# Nanobody designs against a methylated-DNA--[protein]-cysteine S-methyltransferase

The target was the methylated-DNA--[protein]-cysteine S-methyltransferase of Candidatus Acetothermia bacterium, possibly a single domain of that protein.

Target sequence: MPTEGAPILEILRRELNEYFLGQRADFTVPLSLSGPPFFLRVWEELRRIPYGERITYGELASSMGRPGAARAVGQALARNPLPILIPCHRVVGKHGLGGFGPGLHWKKRLLELEQTYREKFSPR

Starting nanobody (VHH): DVQLVESGGGLVQPGGSLRLSCAASESIADIFVLAWYRQGPGEQRELVAVIIGDSLPAYADSVKGRFTISRDNAKNMVYLLMSNLRPEDTAVYYCNRDGEGPWGQGTQVTVSS

Modelled complex:
């Protein structure tokens, strides 16, 4: 969870607002994450998925050395303590979006937003 | 251009509860972050709660465990349920989407015996 307090909460609100305006791809809000070791590994791997890109649940599992663990990866994504900052929206199913805790309509919009501004934030 | 109108404030004794309401002039379903701020006498406006997406709240330490933010997209409403109110919660409360304005008139909450 992010460290809560008036200054930290304002940083979170401001950075999310900038993100939705297409002005921010990376977040500076400090995070203190806790959970089972496997969930922590999944959440760390999620943070490596670049802005405007997406992978499947199976691809994420494979990148962690756990091919065949897509269901367990999905369970970790469902427990994501801070969507967007930990970009679980960038993980999709082979045949559809999969799940998203804040709501599937938000997942679609986040992916569209990131596709719209992908060129602005692409590494060279 | 969405206008946000606050209501539900009042005079309440310490330990009391109030529910503040924020009515939007347009649909809020497409607004990802909505927030409540407050401004006490002679103080700067401070952020007290945000709701991220449909259901993910975050709170300032000063109100955590006592306040609950929620939203009802069908009614275009944002709420702040305040419990166990203290005199230091006395302020004008505002809802806002981007923290920069325009600001509504707010709703006064006064916690006094």
């Amino acid at each position: 969870m992010p460290t809560e307090g008036a200054p930290i909460l304002e940083i979170l609100r401001r950075e999310l607002n900038e993100y939705f305006l297409g002005q921010r791809a990376d977040f500076t809000v400090p995070l203190s994450l806790s959970g089972p070791p496997f969930f922590l590994r999944v959440w760390e791997e999620l943070r490596r998925i670049p802005y405007g890109e997406r992978i499947t649940y199976g691809e994420l599992a494979s990148s962690m050395g756990r091919p065949g663990a897509a269901r367990a990866v999905g369970q970790a994504l469902a427990r994501n303590p801070l969507p967007i900052l930990i970009p679980c929206h960038r993980v999709v199913g082979k045949h559809g979006l999969g799940g998203f805790g804040p709501g599937l309509h938000w997942k679609k919009r986040l992916l569209e937003l990131e596709q719209t501004y992908r060129e602005k934030f692409s590494p060279r | 251009d969405v206008q946000l109108v606050e209501s539900g404030g009042g005079l309440v004794q310490p330990g009391g509860s109030l529910r503040l309401s924020c009515a939007a002039s347009e649909s809020i379903a497409d607004i990802f972050v909505l927030a409540w701020y407050r401004q006490g006498p002679g103080e700067q406006r401070e952020l007290v709660a945000v709701i991220i997406g449909d259901s993910l709240p975050a709170y300032a330490d000063s109100v955590k465990g006592r306040f609950t933010i929620s939203r009802d997209n069908a009614k275009n409403m944002v709420y702040l349920l305040m419990s166990n109110l203290r005199p230091e919660d006395t302020a004008v409360y505002y809802c806002n989407r981007d923290g920069e304005g325009p600001w509504g008139q707010g709703t006064q909450v006064t916690v006094s015996s």

The site spanned two helical stretches of the target, around L9 to F20 and W106 to L110, along with loop residues such as P83 and I84. The nanobody, numbered sequentially along its chain, met it with all three CDRs and framework residues Y37 and L47. Nothing here was measured: every structure and outcome was computed. Each design was compared with the parent sequence, meaning the best one up to that point.

## 1. D54S

Per the model, D54S probably impaired recognition of the target severely. The binder's D54, in CDR2, had formed a hydrogen bond with target W106. With the shorter, uncharged serine, the nanobody could not be placed reliably, suggesting that this bond helped anchor the loop. D54 was retained.

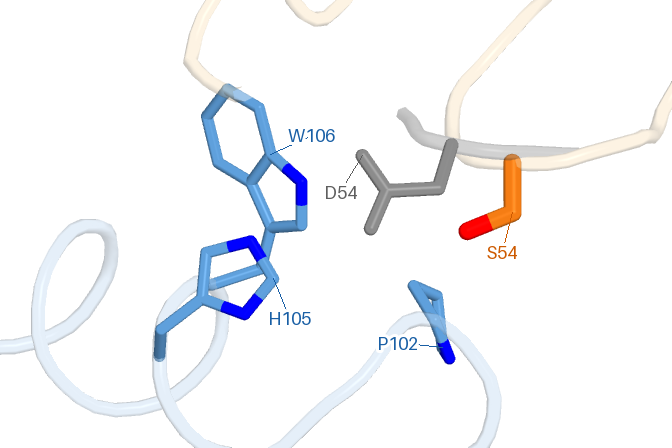
D54S near target P102, H105 and W106, with the old side chain gray, the new one orange and target residues blue. Throughout, dashed lines are the polar contacts of just the one model drawn; the text follows the consensus of the predictions, so the two can differ.

## 2. D54N

From what the model said, D54N likely diminished binding. Asparagine is about the size of aspartate, but it only grazed target P102 and W106, and a new hydrogen bond from binder D30 to target H105 did not compensate. The neutral amide was perhaps a weaker acceptor for W106 than the carboxylate. The mutation was dropped.

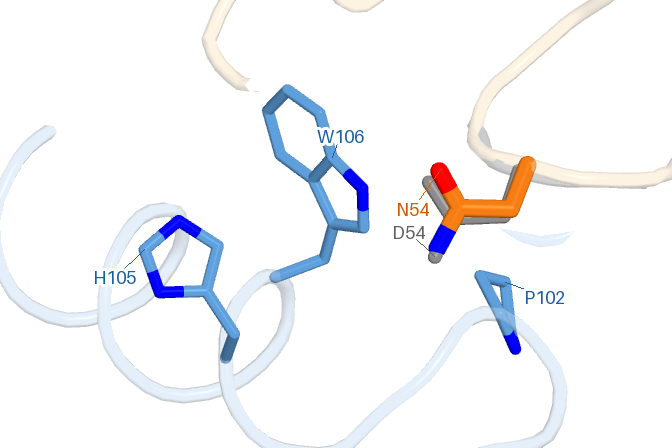
D54N beside target P102, H105 and W106.

## 3. A29S

According to the prediction, A29S made the binder no better or worse at holding the target. In CDR1, alanine had brushed target W106 and R109, while serine brushed only W106. The position seemed peripheral enough to tolerate a hydroxyl, and the parent sequence stood.

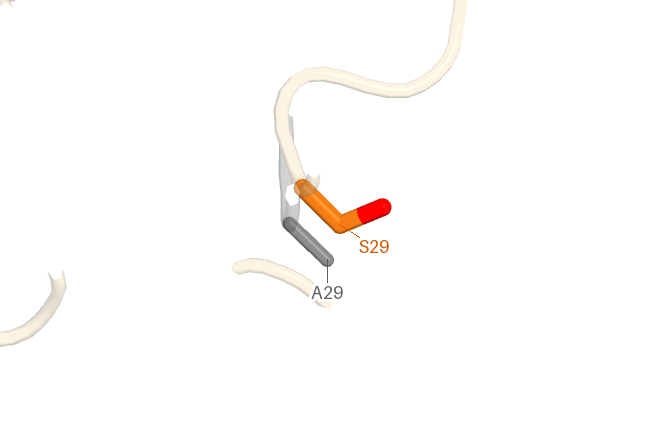
A29S, with no target residue close enough to be drawn.

## 4. D54G

Variant D54G behaved in the model as a badly compromised binder. Glycine removed the side chain that had bonded to target W106, and no dependable binding arrangement emerged. Together with serine and asparagine, this suggested that CDR2 in this parent sequence relied on the aspartate, which stayed.

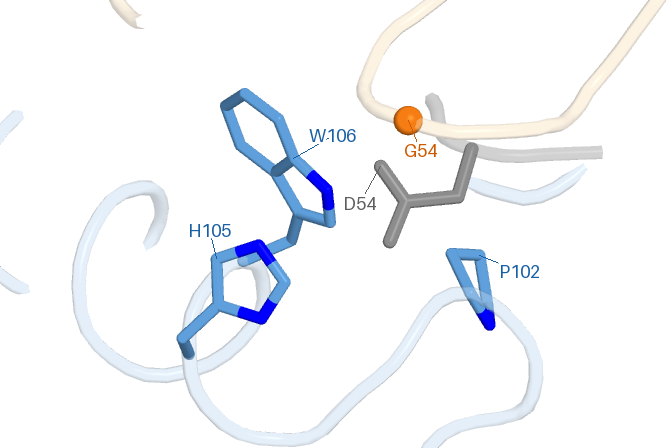
D54G with target P102, H105 and W106.

## 5. F32W and D98E

F32W with D98E likely gave a poorer binder than the parent sequence, by the prediction. In CDR1, tryptophan lay against target F20, I84 and W106, as phenylalanine had. In CDR3, glutamate kept the backbone hydrogen bond to target R13. These unchanged contacts did not explain the decline, and neither mutation could be blamed individually. Both were discarded.

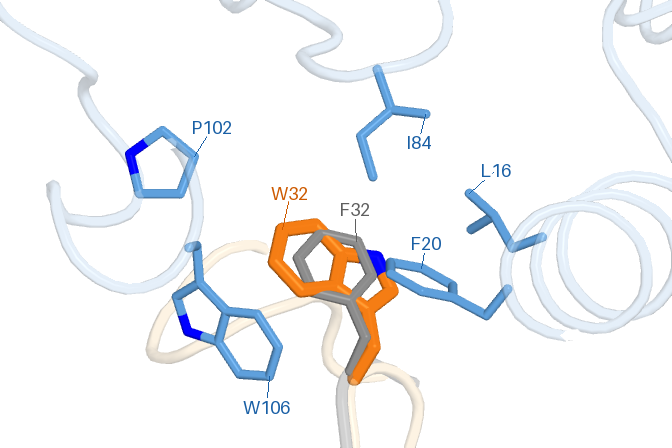
F32W among target L16, F20, I84, P102 and W106.

## 6. G53S

The complex between the target and the G53S variant was predicted to hold less tightly than that of the parent sequence. The CDR2 glycine had lightly touched target W106. Serine skimmed target P102 instead, and neighboring binder D54 lost its hydrogen bond to W106. A small polar side chain apparently disturbed the loop while burying little in return, and it was not kept.

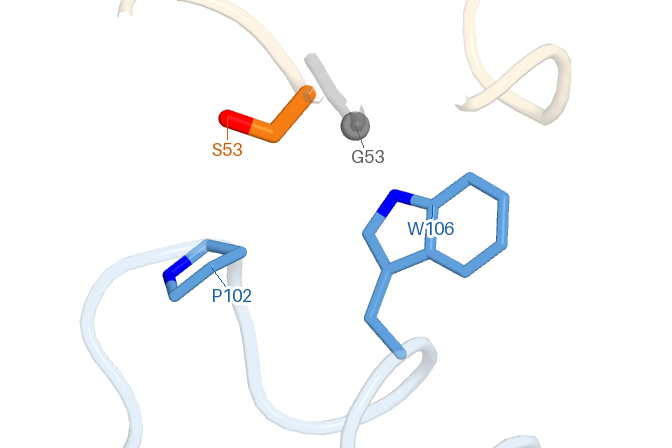
G53S near target P102 and W106.

## 7. F32H

Per the model, F32H probably did major harm to recognition of the target. Phenylalanine had nestled against target F20, I84 and W106, but histidine kept only F20, and binder V33 came away from target L16. The smaller, more polar ring was presumably a poor match for this hydrophobic cluster. F32 remained.

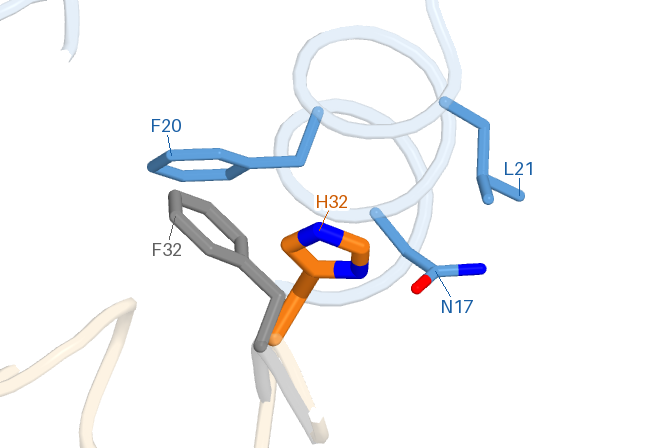
F32H with target N17, F20 and L21, the old binder overlaid on the new pose.

## 8. A35G

From what the model said, A35G likely enhanced binding. Neither alanine nor glycine at this CDR1 position made a lasting contact with the target, so the contacts did not account for the gain. Removing the methyl group may have let nearby residues settle differently. This design became the parent sequence.

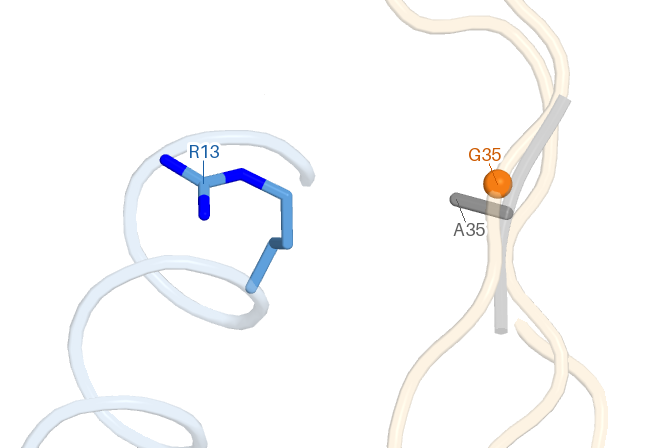
A35G near target R13.

## 9. L56D

According to the prediction, L56D made the binder far worse at holding the target. The CDR2 leucine had rested on target P83, and with aspartate the model found no convincing complex. A proline ring offers a carboxylate no polar partner to make up for the water it sheds, a plausible reason for the loss. L56 was retained.

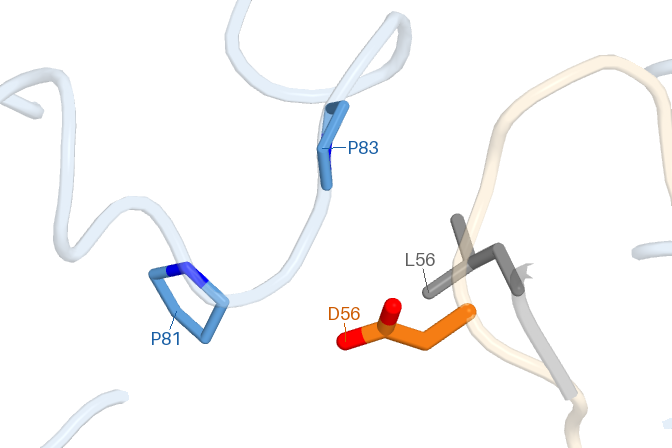
L56D beside target P81 and P83, the variant overlaid on the earlier design's pose.

## 10. G99L

Variant G99L behaved as a compromised binder in the model. The CDR3 glycine had grazed target R13, whereas leucine found no consistent partner. Binder F32 gained contact with target P102, but binder D98 lost its backbone hydrogen bond to R13. CDR3 may have needed glycine's flexibility to present that backbone, and the mutation was set aside.

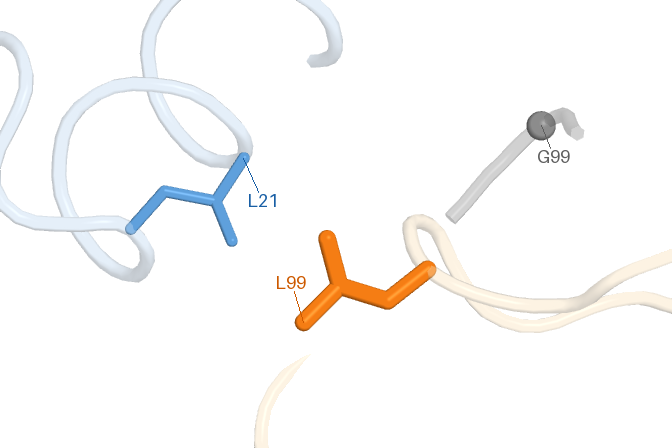
G99L with target L21, the old binder overlaid on the new pose.

## 11. D30Q and Y59F

D30Q with Y59F was predicted to be on par with the parent sequence. In CDR1, glutamine gave up the salt bridge to target R109 and merely skirted F20, W106 and R109. In CDR2, phenylalanine brushed target L9 just as tyrosine had. The salt bridge therefore looked dispensable, unless the two mutations offset each other. Neither was carried forward.

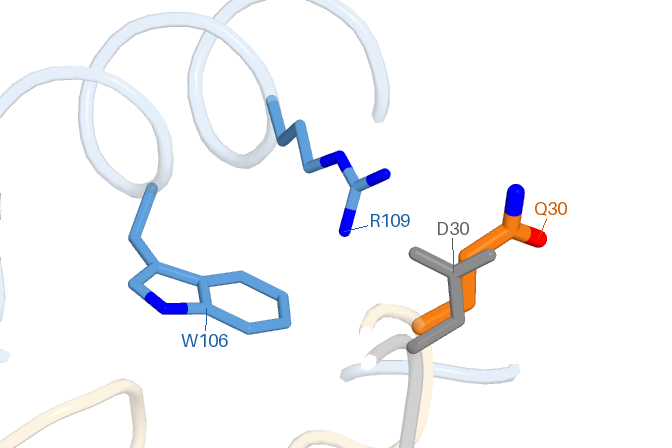
D30Q near target W106 and R109.

## 12. G53L

The modelled complex of the G53L variant held more tightly than that of the parent sequence. Where glycine had only grazed target W106, leucine filled a hydrophobic pocket formed by target F20, I84, F100, P102 and W106. Burying this nonpolar surface, which serine could not do, probably explained the gain.

The surrounding contacts shifted too. Binder F32 traded target I84 for R109, binder V33 reached target F20, and binder L56 reached target P102, while binder Y37 lost its hydrogen bond to target R13. G53L joined A35G in the parent sequence.

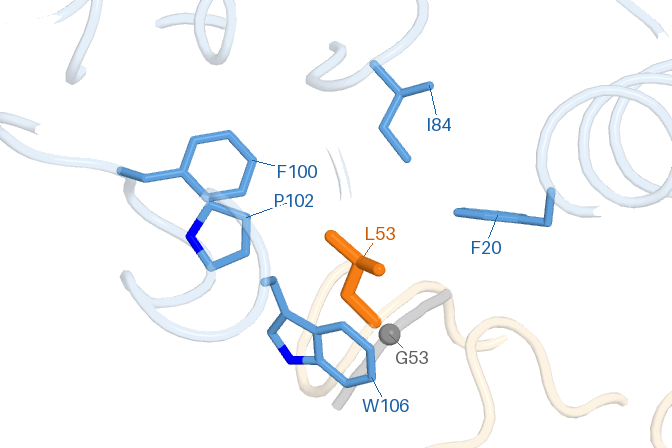
G53L among target F20, I84, F100, P102 and W106.

## 13. V33I and D54G

Per the model, V33I with D54G probably enhanced recognition of the target. In CDR1, isoleucine kept valine's contacts with target L16 and F20. Glycine surrendered the aspartate's hydrogen bonds to target H105 and W106, but binder L53 gained a backbone hydrogen bond to W106. Binder D30 lost some close contact with target R109.

D54G alone had been very damaging in design 4. With L53 now anchoring CDR2, the aspartate may have become unnecessary, and glycine may have freed the backbone to approach W106. Neither mutation could be credited separately, and both entered the parent sequence.

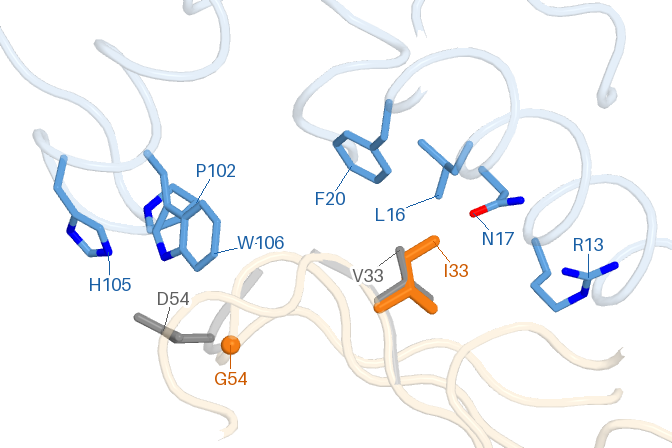
V33I and D54G with target R13, L16, N17, F20, P102, H105 and W106.

## 14. L53V

From what the model said, L53V likely diminished binding sharply. Valine stayed against target P102 and W106 but lost F20, I84, F100 and the backbone hydrogen bond. Binder D30 regained close contact with target R109, to little avail. Valine is hydrophobic too, but it seemed too short to fill the pocket, so L53 stayed.

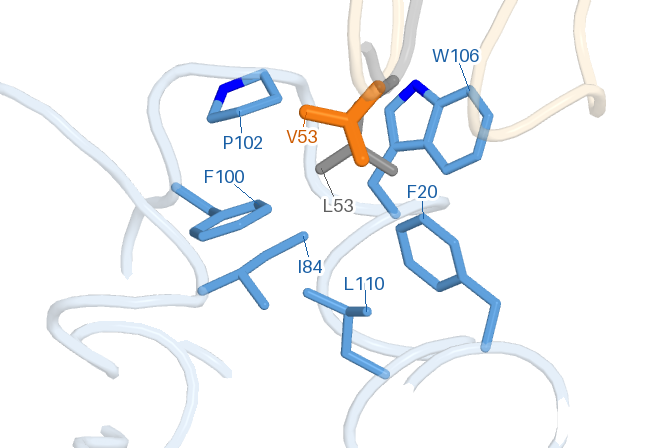
L53V with target F20, I84, F100, P102, W106 and L110.

## 15. F32Y and L53N

According to the prediction, F32Y with L53N made the binder much worse at holding the target. Binder F32 had lain against target F20, W106 and R109, and L53 had occupied the adjoining pocket. The variant could not be positioned with any certainty. Both mutations brought polar groups to a largely nonpolar surface, a likely cause, though their shares could not be separated. Both were rejected.

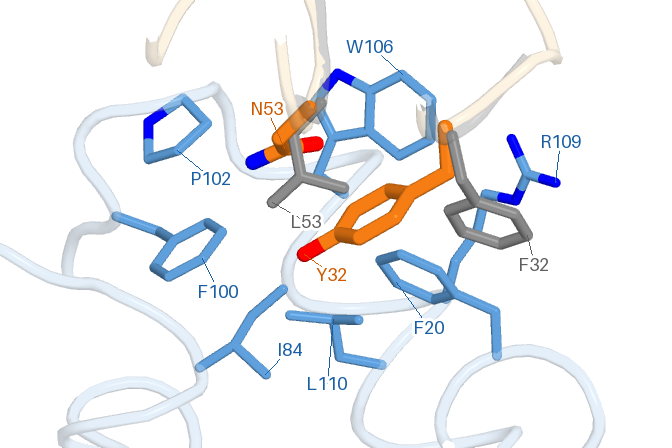
L53N and F32Y with target F20, I84, F100, P102, W106, R109 and L110, the variant overlaid on the earlier design's pose.

## 16. L53G and E100K

The variant with L53G and E100K behaved in the model as a severely compromised binder. Glycine vacated the pocket and only brushed target W106. In CDR3, the binder's E100 had grazed target R13, while lysine made no stable contact.

Binder I33 exchanged target F20 for N17, binder L56 left target P102, and binder D30 lost its backbone hydrogen bond to target R109. Given the valine result, the emptied pocket was the likelier cause, although the charge reversal could have contributed. Neither mutation was kept.

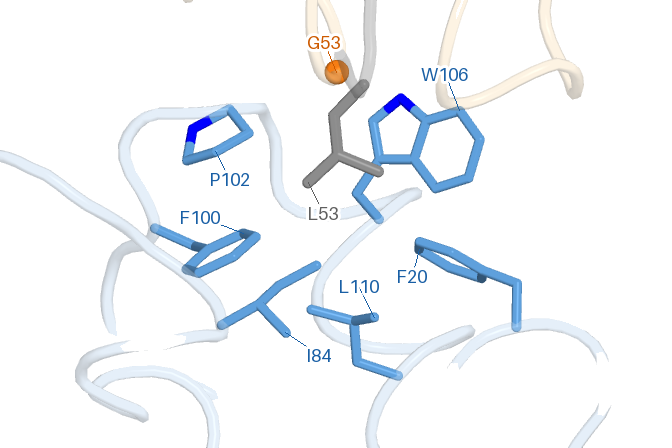
L53G with target F20, I84, F100, P102, W106 and L110.

## The final design and what the target favored

The best was design 13, carrying V33I, A35G, G53L and D54G. It was predicted to bind far better than the starting nanobody, with a confidently modelled interface.

Final sequence: DVQLVESGGGLVQPGGSLRLSCAASESIADIFILGWYRQGPGEQRELVAVIILGSLPAYADSVKGRFTISRDNAKNMVYLLMSNLRPEDTAVYYCNRDGEGPWGQGTQVTVSS

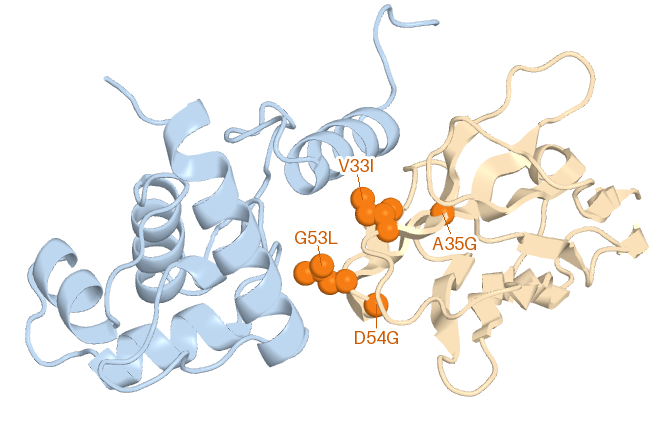
The final complex, with the target pale blue, the binder pale orange and side chains that differ from the start as orange spheres.

The predictions favored a hydrophobic center. Binder position 53 did best with leucine, which reached into the pocket of target F20, I84, F100, P102 and W106 and bonded to W106 through its backbone. Position 32 favored phenylalanine against target F20, W106 and R109. Aliphatic side chains completed the surface: binder I33 and I52 on target L16, L56 on target P83 and P102, and L47 on target L9 and R13.

At the edges, binder D98 held target R13 through a backbone hydrogen bond, apparently helped by glycine at 99. Binder D30 paired with target R109, though that salt bridge seemed replaceable. Glycine was preferred at 35 for reasons the contacts did not reveal.

The predictions argued against short or polar residues at 53, histidine at 32, aspartate at 56 and leucine at 99. Position 54 depended on context: aspartate was favored while the pocket was empty, and glycine succeeded only in a design that also had I33, G35 and L53.